The target is the UPF0738 protein YjbL from Bacillus subtilis.

Target sequence: MQNRIEILNATLSDDQLRLACQTEGNEAERKPSGQMLVDSDHFAFVYILELADSFEYVIIKEHVWPELKQAHAQKIPVVLEAGDQTIELAGLHEELEYLLENIKDNANYGEEMEEKVKRVFL

Starting nanobody (VHH), numbered sequentially along the chain: EVQLVESGGGLVQPGRSLTLSCAASGFTSDPRLTGWYRQAPGKQRELVAAILGGNTYYADSVKGRFTISRDNAKNSIYLQMNSLRPEDTALYYCAANDGGDIQLYWGQGTQVTVSS

A model of the two together, with the target as the first chain:
């Protein structure tokens, strides 16, 4: 299994969208990369964290997308709670905007991914 | 079909330099993530250096000694490795995604051995 953090739930407030995850006691120092990718096979947006000698992937699956859409519409900061670390996912809204445009009418992501994104974000 | 072919590995003495090359082809969209990873015997594959969204990233263990670069005209990715140490001994892999999708494609690897 690659260095993956799956988001368990999301809580939206006036000031932030808080993403809760389980890190299994991993205390590695995490740094936001400012970059996102798409996992079209698992219908997820992926935010990349930097570790000392690897990347760690924050997996944002469909059950989080409604809250993510609301946060994105108002550019509310998205924050990851990973153990005792609180990490703002800097650059997320810029990257999400780019990915949403790039998925539109792009065969590389597959029709099902495009349909799911359109249903929630458009 | 995506193909990545590494070259430039070899046996070198500590303190010497090597340049690794990766010839890339078959992508349908420009990669957002390209990089070099390495795996020493009995260890997990680890990131060495990457270009992600136009920014470069280096593992702390190689920072200041290694330089990643990309030549878009040649569809090639390079790793300049200076001041090599025995602990840099590993099989080095080139990796890249196709466009914005997280799926990484890998080459078969090129061996770097740093020994007296």
């Amino acid at each position: 299994m690659q260095n993956r953090i799956e988001i368990l739930n999301a809580t939206l407030s006036d000031d932030q969208l808080r993403l809760a995850c389980q890190t299994e006691g991993n205390e590695a120092e995490r740094k936001p990369s400012g970059q996102m990718l798409v996992d079209s096979d698992h219908f997820a947006f992926v935010y990349i964290l930097e570790l000392a000698d690897s990347f760690e992937y924050v997996i944002i699956k469909e059950h989080v997308w409604p809250e993510l859409k609301q946060a994105h519409a108002q550019k509310i900061p998205v924050v990851l709670e990973a153990g005792d670390q609180t990490i703002e996912l800097a650059g997320l809204h810029e990257e999400l905007e780019y990915l949403l445009e790039n998925i539109k009418d792009n065969a590389n992501y597959g029709e099902e991914m495009e349909e799911k994104v359109k249903r929630v974000f458009l | 079909e995506v193909q990545l072919v590494e070259s430039g590995g070899g046996l070198v003495q500590p303190g010497r330099s090597l340049t690794l090359s990766c010839a890339a082809s078959g992508f349908t969209s420009d990669p957002r993530l390209t990089g070099w990873y390495r795996q020493a015997p009995g260890k997990q594959r680890e990131l060495v250096a990457a270009i992600l969204g136009g920014n470069t990233y280096y593992a702390d263990s190689v920072k200041g000694r290694f330089t990643i670069s990309r030549d878009n005209a040649k569809n090639s990715i390079y790793l300049q490795m200076n001041s090599l140490r025995p602990e840099d001994t590993a099989l080095y892999y080139c990796a890249a995604n196709d466009g914005g999708d997280i799926q990484l494609y890998w080459g078969q690897g090129t061996q770097v051995t740093v020994s007296s």

All structures and outcomes here are computed rather than measured, so read them as plausible but unverified predictions.

The first candidate is Tyr57→Lys, with the starting design as the reference, meaning the best design so far. The binder's Tyr57, in CDR2, lies against the target's Ser33, Glu50 and Phe55 and hydrogen-bonds to the Ser33 backbone. The variant is predicted to bind about as strongly as the reference, which stays unchanged. Lysine hydrogen-bonds to the target backbone at Leu51 and Ala52 and rests on Asp53, Ser54 and Phe55, apparently an even trade.

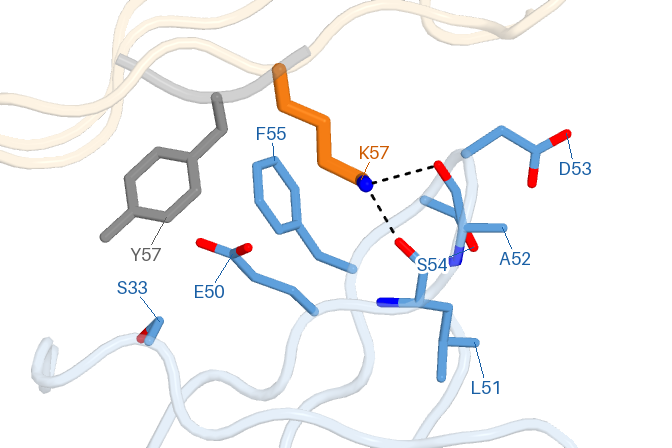
Tyr57→Lys, with the old side chain in gray, the new one in orange, and target residues including Ser33, Glu50, Leu51, Ala52 and Phe55 in blue. Each close-up shows one of several predicted models, with close polar atoms joined by dashes; the description keeps to bonds found in a majority of the models.

Ala59→Leu enlarges a CDR2 residue that sits against the target's Asp53. The predicted verdict is that the edit is inconsequential, and it is dropped. Leucine meets the same aspartate, a charged partner that probably has little to offer a larger hydrophobic side chain.

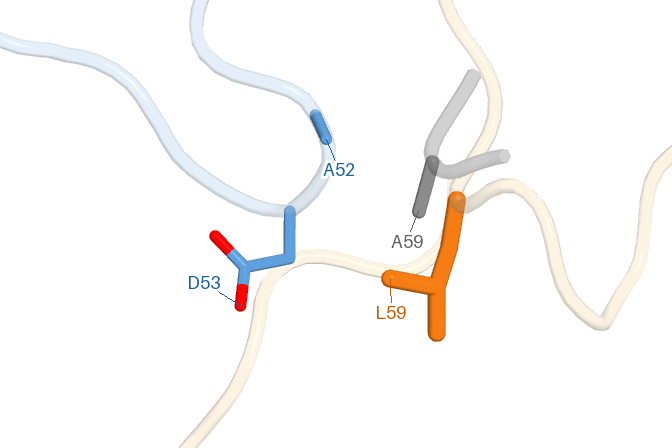
Ala59→Leu beside the target's Ala52 and Asp53.

In CDR3, Asp101→Gly removes a side chain that hydrogen-bonds to the target's Ser40. In this model, the edit appears to leave the binder worse at binding, so aspartate stays. Glycine only grazes the target's Leu37 and Val38, and hydrogen bonds vanish between binder Arg32 and target Gln35 and between binder Gly100 and target Tyr109. A second consecutive glycine may leave the loop too flexible, with no side chain here to anchor it.

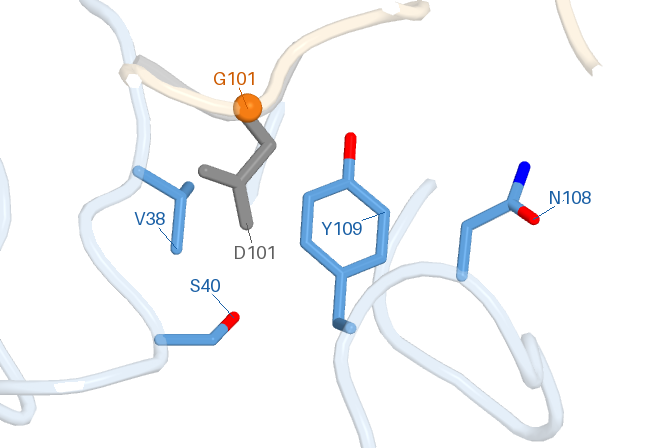
Asp101→Gly with the target's Val38, Ser40, Asn108 and Tyr109.

Next door is Ile102→Tyr. The isoleucine touches the target's Leu37, Val38, Asp39, Val46 and Tyr57, and its backbone hydrogen-bonds to that of Val38. Predicted binding is about as strong as the reference's, and the edit is not kept. Tyrosine preserves the backbone bond and most of the packing and adds a hydrogen bond to the target's Gln2, while neighbouring bonds to target Ser40 and Tyr109 lapse. There seems to be room for a ring, but no net reward.

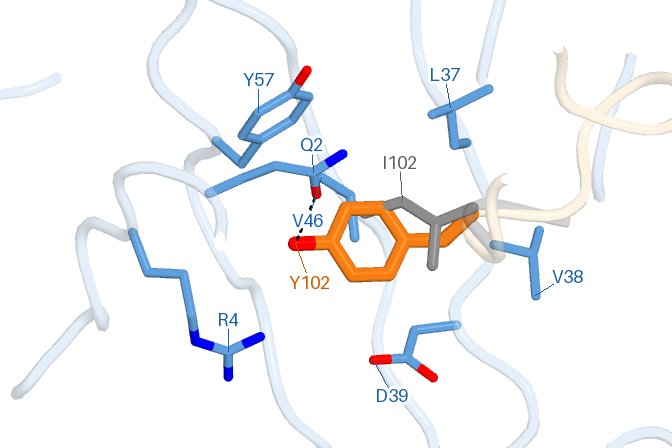
Ile102→Tyr among the target's Gln2, Leu37, Val38, Asp39, Val46 and Tyr57.

Tyr57→Asn shortens the CDR2 side chain that lies on the target's Ser33, Glu50 and Phe55. The computed verdict is neutral, so tyrosine remains. Asparagine contacts only Glu50, to which it hydrogen-bonds. That polar contact may make up for the lost packing, or the ring may contribute little to begin with.

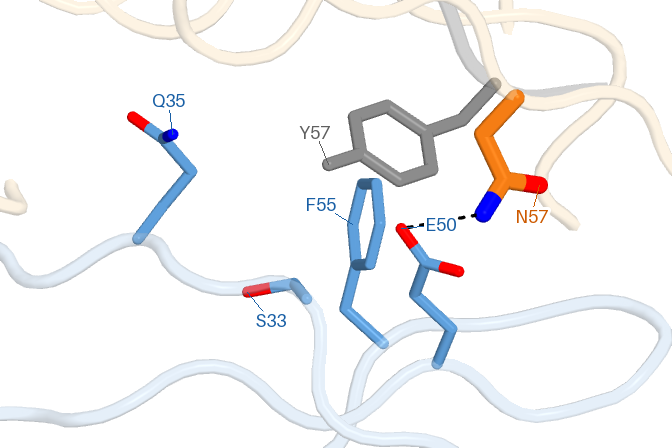
Tyr57→Asn near the target's Ser33, Gln35, Glu50 and Phe55.

Gly100→Trp changes a CDR3 residue that works through its backbone, hydrogen-bonding to the target's Val38 backbone and to Tyr109. In the model, the edit leaves the binder better at binding, and this candidate becomes the reference. Tryptophan keeps the Val38 bond and lays its ring against the target's helical residues Glu95, Tyr98 and Leu99. The likely gain comes from covering a partly hydrophobic surface that glycine cannot reach.

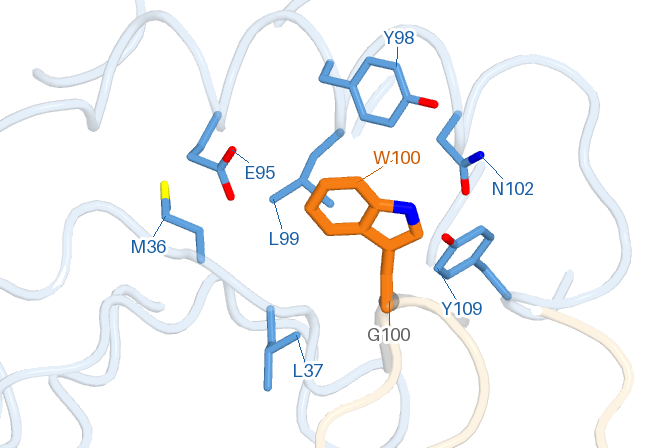
Gly100→Trp with target residues including Glu95, Tyr98, Leu99 and Tyr109.

With Trp100 in place, Ile102→Val trims the side chain resting on the target's Leu37, Val38, Asp39, Val46 and Tyr57. The variant is expected to bind about as well as the reference and is set aside. Valine reaches all the same residues and keeps the backbone bond to Val38, which suggests that isoleucine's extra carbon matters little.

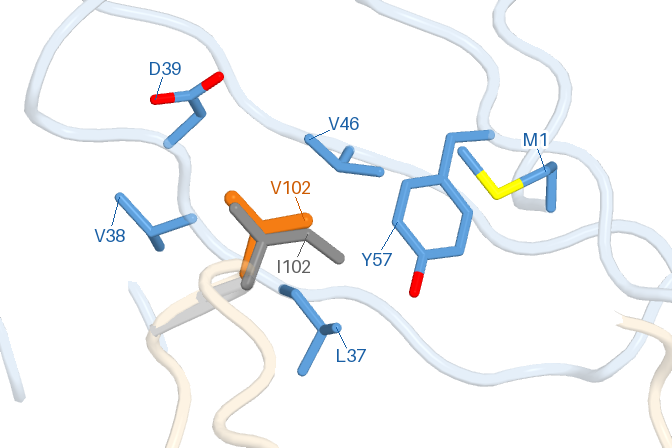
Ile102→Val against the target's Leu37, Val38, Asp39, Val46 and Tyr57.

Tyr57→Asn is now tried on the Trp100 reference, where the binder's tyrosine hydrogen-bonds to the target's Glu50 and leans on both it and Phe55. The edit is predicted to be inconsequential and is not carried forward. This time asparagine touches only Phe55. Different contacts with the same outcome suggest that neither arrangement of the asparagine is decisive.

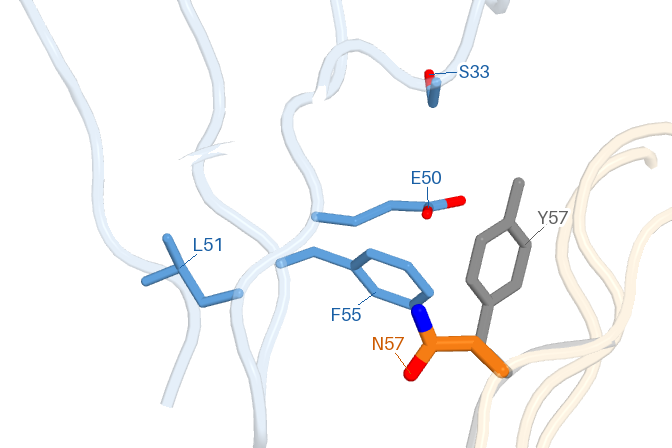
Tyr57→Asn alongside the target's Ser33, Glu50, Leu51 and Phe55.

Ala59→His puts a polar ring where the binder's alanine meets the target's Asp53. The modelled binder appears no better or worse at binding, so alanine stays. Histidine merely brushes Asp53, and the binder's framework residue Leu47 loses touch with target Ser54 and Phe55, while contacts appear elsewhere. The ring seems to find no useful partner.

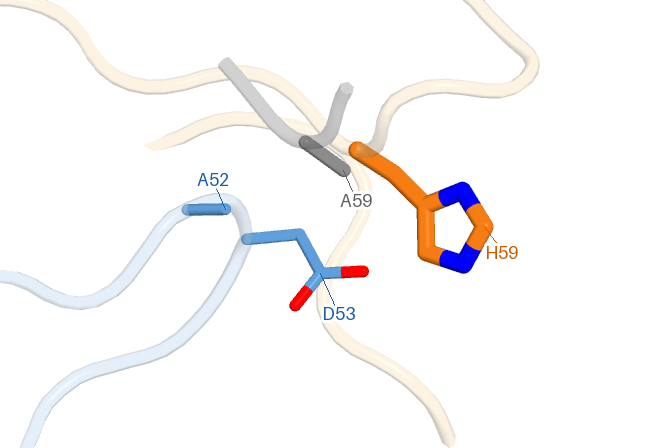
Ala59→His next to the target's Ala52 and Asp53.

Asp101→Ile replaces the CDR3 acid that hydrogen-bonds to the target's Ser40 with a branched hydrophobic residue. The variant is predicted to bind slightly more strongly than the reference and takes its place, carrying Trp100 and Ile101. Isoleucine gives up the Ser40 bond but nestles against the target's Val38 and Tyr109, and the binder's Trp100 now reaches Tyr109 too. Hydrophobic packing probably repays the lost bond with a little to spare, whereas glycine offers almost nothing in exchange.

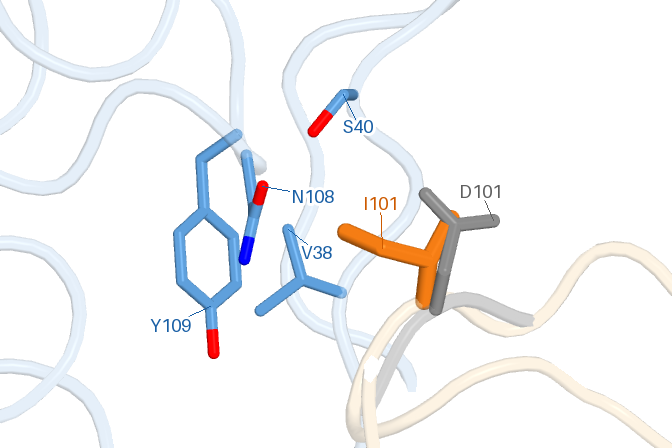
Asp101→Ile among the target's Val38, Ser40, Asn108 and Tyr109.

Tyr57→Lys returns on this reference, in which the binder's tyrosine rests on the target's Phe55 and hydrogen-bonds to the backbone from Leu51 through Ser54. The predicted verdict is beneficial, and Lys57 joins Trp100 and Ile101 in the reference. Lysine bonds to the target backbone at Leu51 and Ala52 and lies along Ser54 and Phe55. Its positive charge may suit the nearby Glu50 and Asp53, but the same edit makes similar contacts in the starting design without a gain. The contacts do not explain this dependence on background.

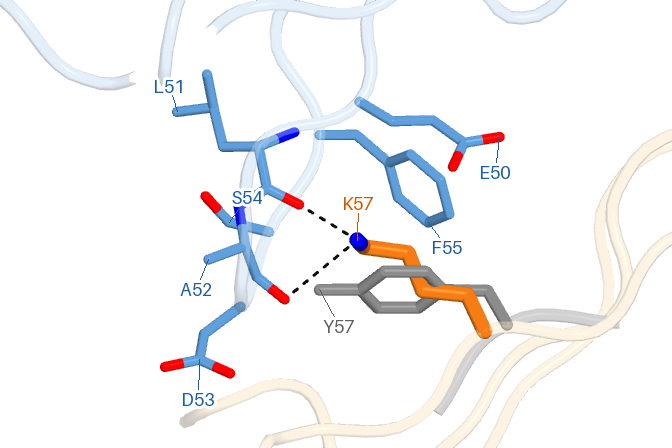
Tyr57→Lys beside the target's stretch from Glu50 to Phe55.

Ile101→Met puts a longer, unbranched side chain where the binder meets the target's Val38 and Tyr109. In this model the binder appears worse at binding, and isoleucine is retained. Methionine keeps Tyr109 but loses Val38, and the binder's Trp100 no longer touches Tyr109. Hydrophobicity alone seems insufficient: isoleucine's compact branch probably fits between these target residues better than a flexible chain does.

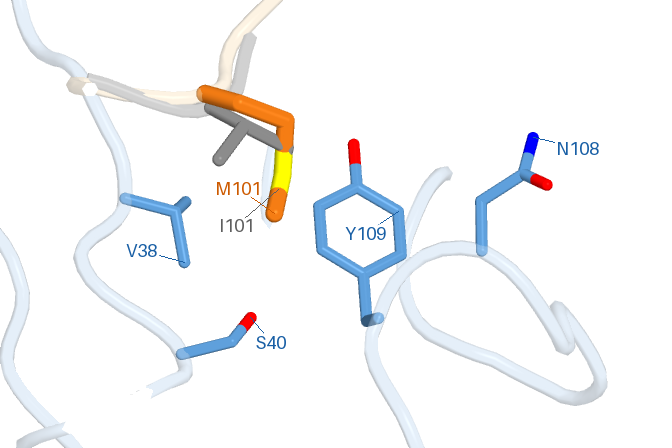
Ile101→Met with the target's Val38, Ser40, Asn108 and Tyr109.

In CDR1, Thr28→Asn alters a residue in only glancing contact with the target's Asn108. Computed binding is about as strong as the reference's, so threonine stays. The new asparagine sits against Asn108 and hydrogen-bonds to it. Such a bond may earn little because both amides could otherwise bond to water.

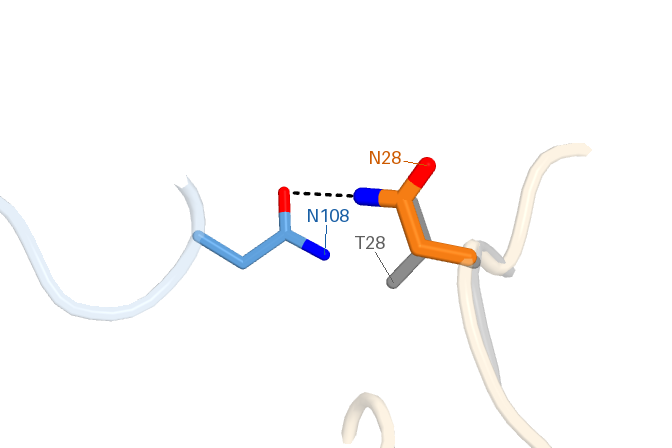
Thr28→Asn beside the target's Asn108.

Trp100→Ser removes the CDR3 ring that now covers the target's Glu95, Tyr98, Leu99 and Tyr109. The computed verdict is that little changes, and the reference keeps tryptophan. Serine holds only the backbone bond to target Val38, but binder Ile101 gains contact with target Asn108, binder Thr28 hydrogen-bonds to that same residue, and binder Lys57 forms a salt bridge with target Glu50. These gains may compensate, or the ring may matter less once Ile101 and Lys57 are present. The earlier improvement could also owe something simply to replacing a flexible glycine.

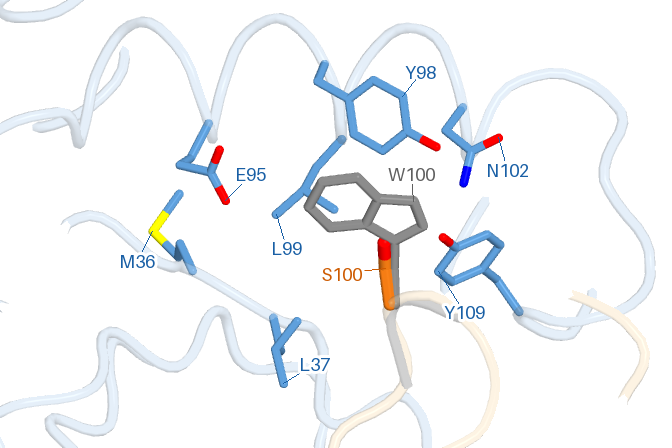
Trp100→Ser facing target residues including Glu95, Tyr98, Leu99 and Tyr109.

Ile102→Phe brings an aromatic ring to the position touching the target's Leu37, Val38, Asp39 and Tyr57. The modelled binder seems neither better nor worse at binding, and the edit is dropped. Phenylalanine extends to the target's Met1, Val46 and Ile59 and keeps the backbone bond to Val38, though it loses its packing there. Every residue tried at 102 shares that bond and covers Leu37, Asp39 and Tyr57, which may be all the site asks.

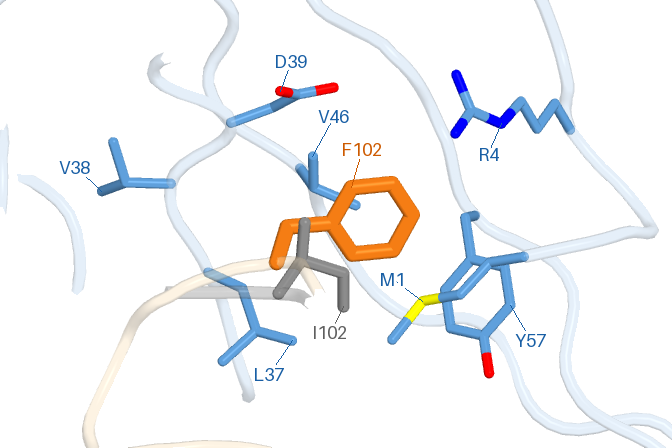
Ile102→Phe among the target's Met1, Leu37, Val38, Asp39, Val46 and Tyr57.

Trp100→Tyr offers a smaller ring to the target's Glu95, Tyr98, Leu99 and Tyr109, all contacted by the tryptophan. The variant is predicted to bind about as strongly as the reference, which is retained. Tyrosine keeps the Val38 backbone bond and all those partners except Glu95. As with serine, the result suggests that this background is undemanding about the side chain at 100.

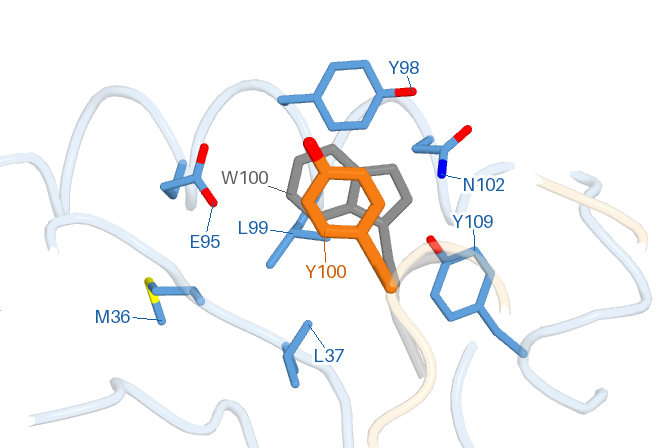
Trp100→Tyr near target residues including Glu95, Tyr98, Leu99 and Tyr109.

Arg32→Tyr changes a CDR1 residue that forms a salt bridge with the target's Glu95, hydrogen-bonds to Gln35 and lies against Leu37. The predicted verdict is strongly detrimental, and arginine stays. Tyrosine still bonds to Gln35 and touches Leu37, but a neutral ring cannot replace the charge pairing with Glu95. That loss is the likeliest cause, although CDR2 also gives up contacts: binder Leu52 with target Phe55, and binder Lys57 with target Ala52 and Ser54.

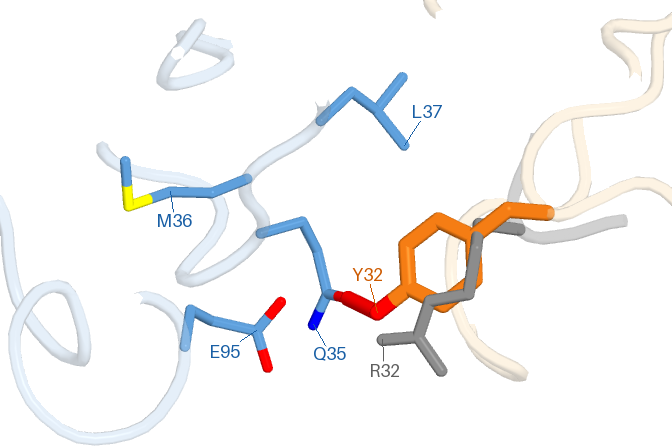
Arg32→Tyr with the target's Gln35, Met36, Leu37 and Glu95.

Ala59→Tyr places a large ring where the binder's alanine now only skims the target's Asp53. In this model, the edit appears to leave the binder worse at binding, and it is discarded. Tyrosine presses against the target's Ala52 and Asp53, while binder Lys57 loses its bonds to the Leu51 and Ala52 backbone and pairs with Glu50 instead. The ring probably displaces the lysine. Leucine and histidine are tolerated here, but both are smaller and neither was tried alongside Lys57.

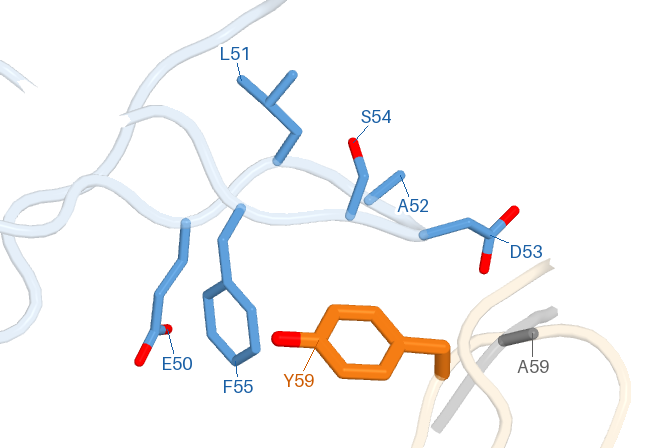
Ala59→Tyr beside the target's residues Glu50 through Phe55.

The best design overall is Tyr57→Lys + Gly100→Trp + Asp101→Ile. It is predicted to bind far better than the starting nanobody, and its interface is modelled with confidence.

Final sequence: EVQLVESGGGLVQPGRSLTLSCAASGFTSDPRLTGWYRQAPGKQRELVAAILGGNTKYADSVKGRFTISRDNAKNSIYLQMNSLRPEDTALYYCAANDGWIIQLYWGQGTQVTVSS

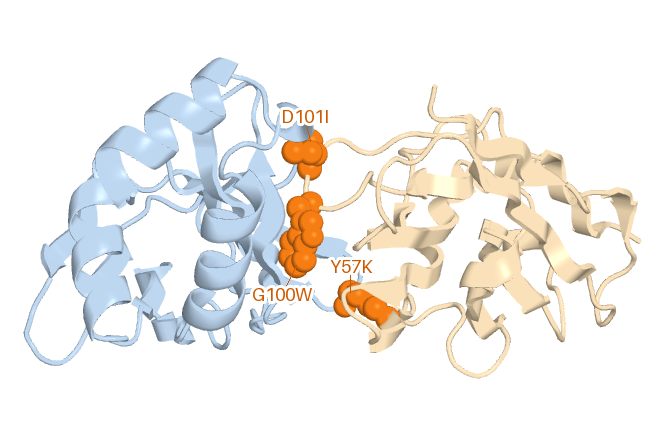
The whole final complex, with the target in pale blue, the binder in pale orange and the side chains that differ from the start as orange spheres.

Against YjbL, the predictions favor a CDR3 whose backbone at 100 and 102 hydrogen-bonds to the target strand at Val38. Position 101 does best with isoleucine, compact and hydrophobic, against the target's Val38 and Tyr109, though its lead over aspartate is slight. Position 102 accepts aliphatic or aromatic side chains over the target's Leu37, Asp39 and Tyr57. At 100, tryptophan is favored over glycine, but tyrosine and serine do about as well once Ile101 and Lys57 are present.

Outside CDR3, the predictions favor keeping the positive charge of binder Arg32 opposite target Glu95. With Trp100 and Ile101 in place, they also favor Lys57 reaching the target backbone at Leu51 and Ala52, with a small residue beside it at 59. The binder's hydrophobic Leu33, Leu47, Ala50 and Leu52 gather around target Phe55, although no edit tests their contribution. The edits to avoid are tyrosine at 32 above all, then glycine or methionine at 101 and tyrosine at 59 next to Lys57.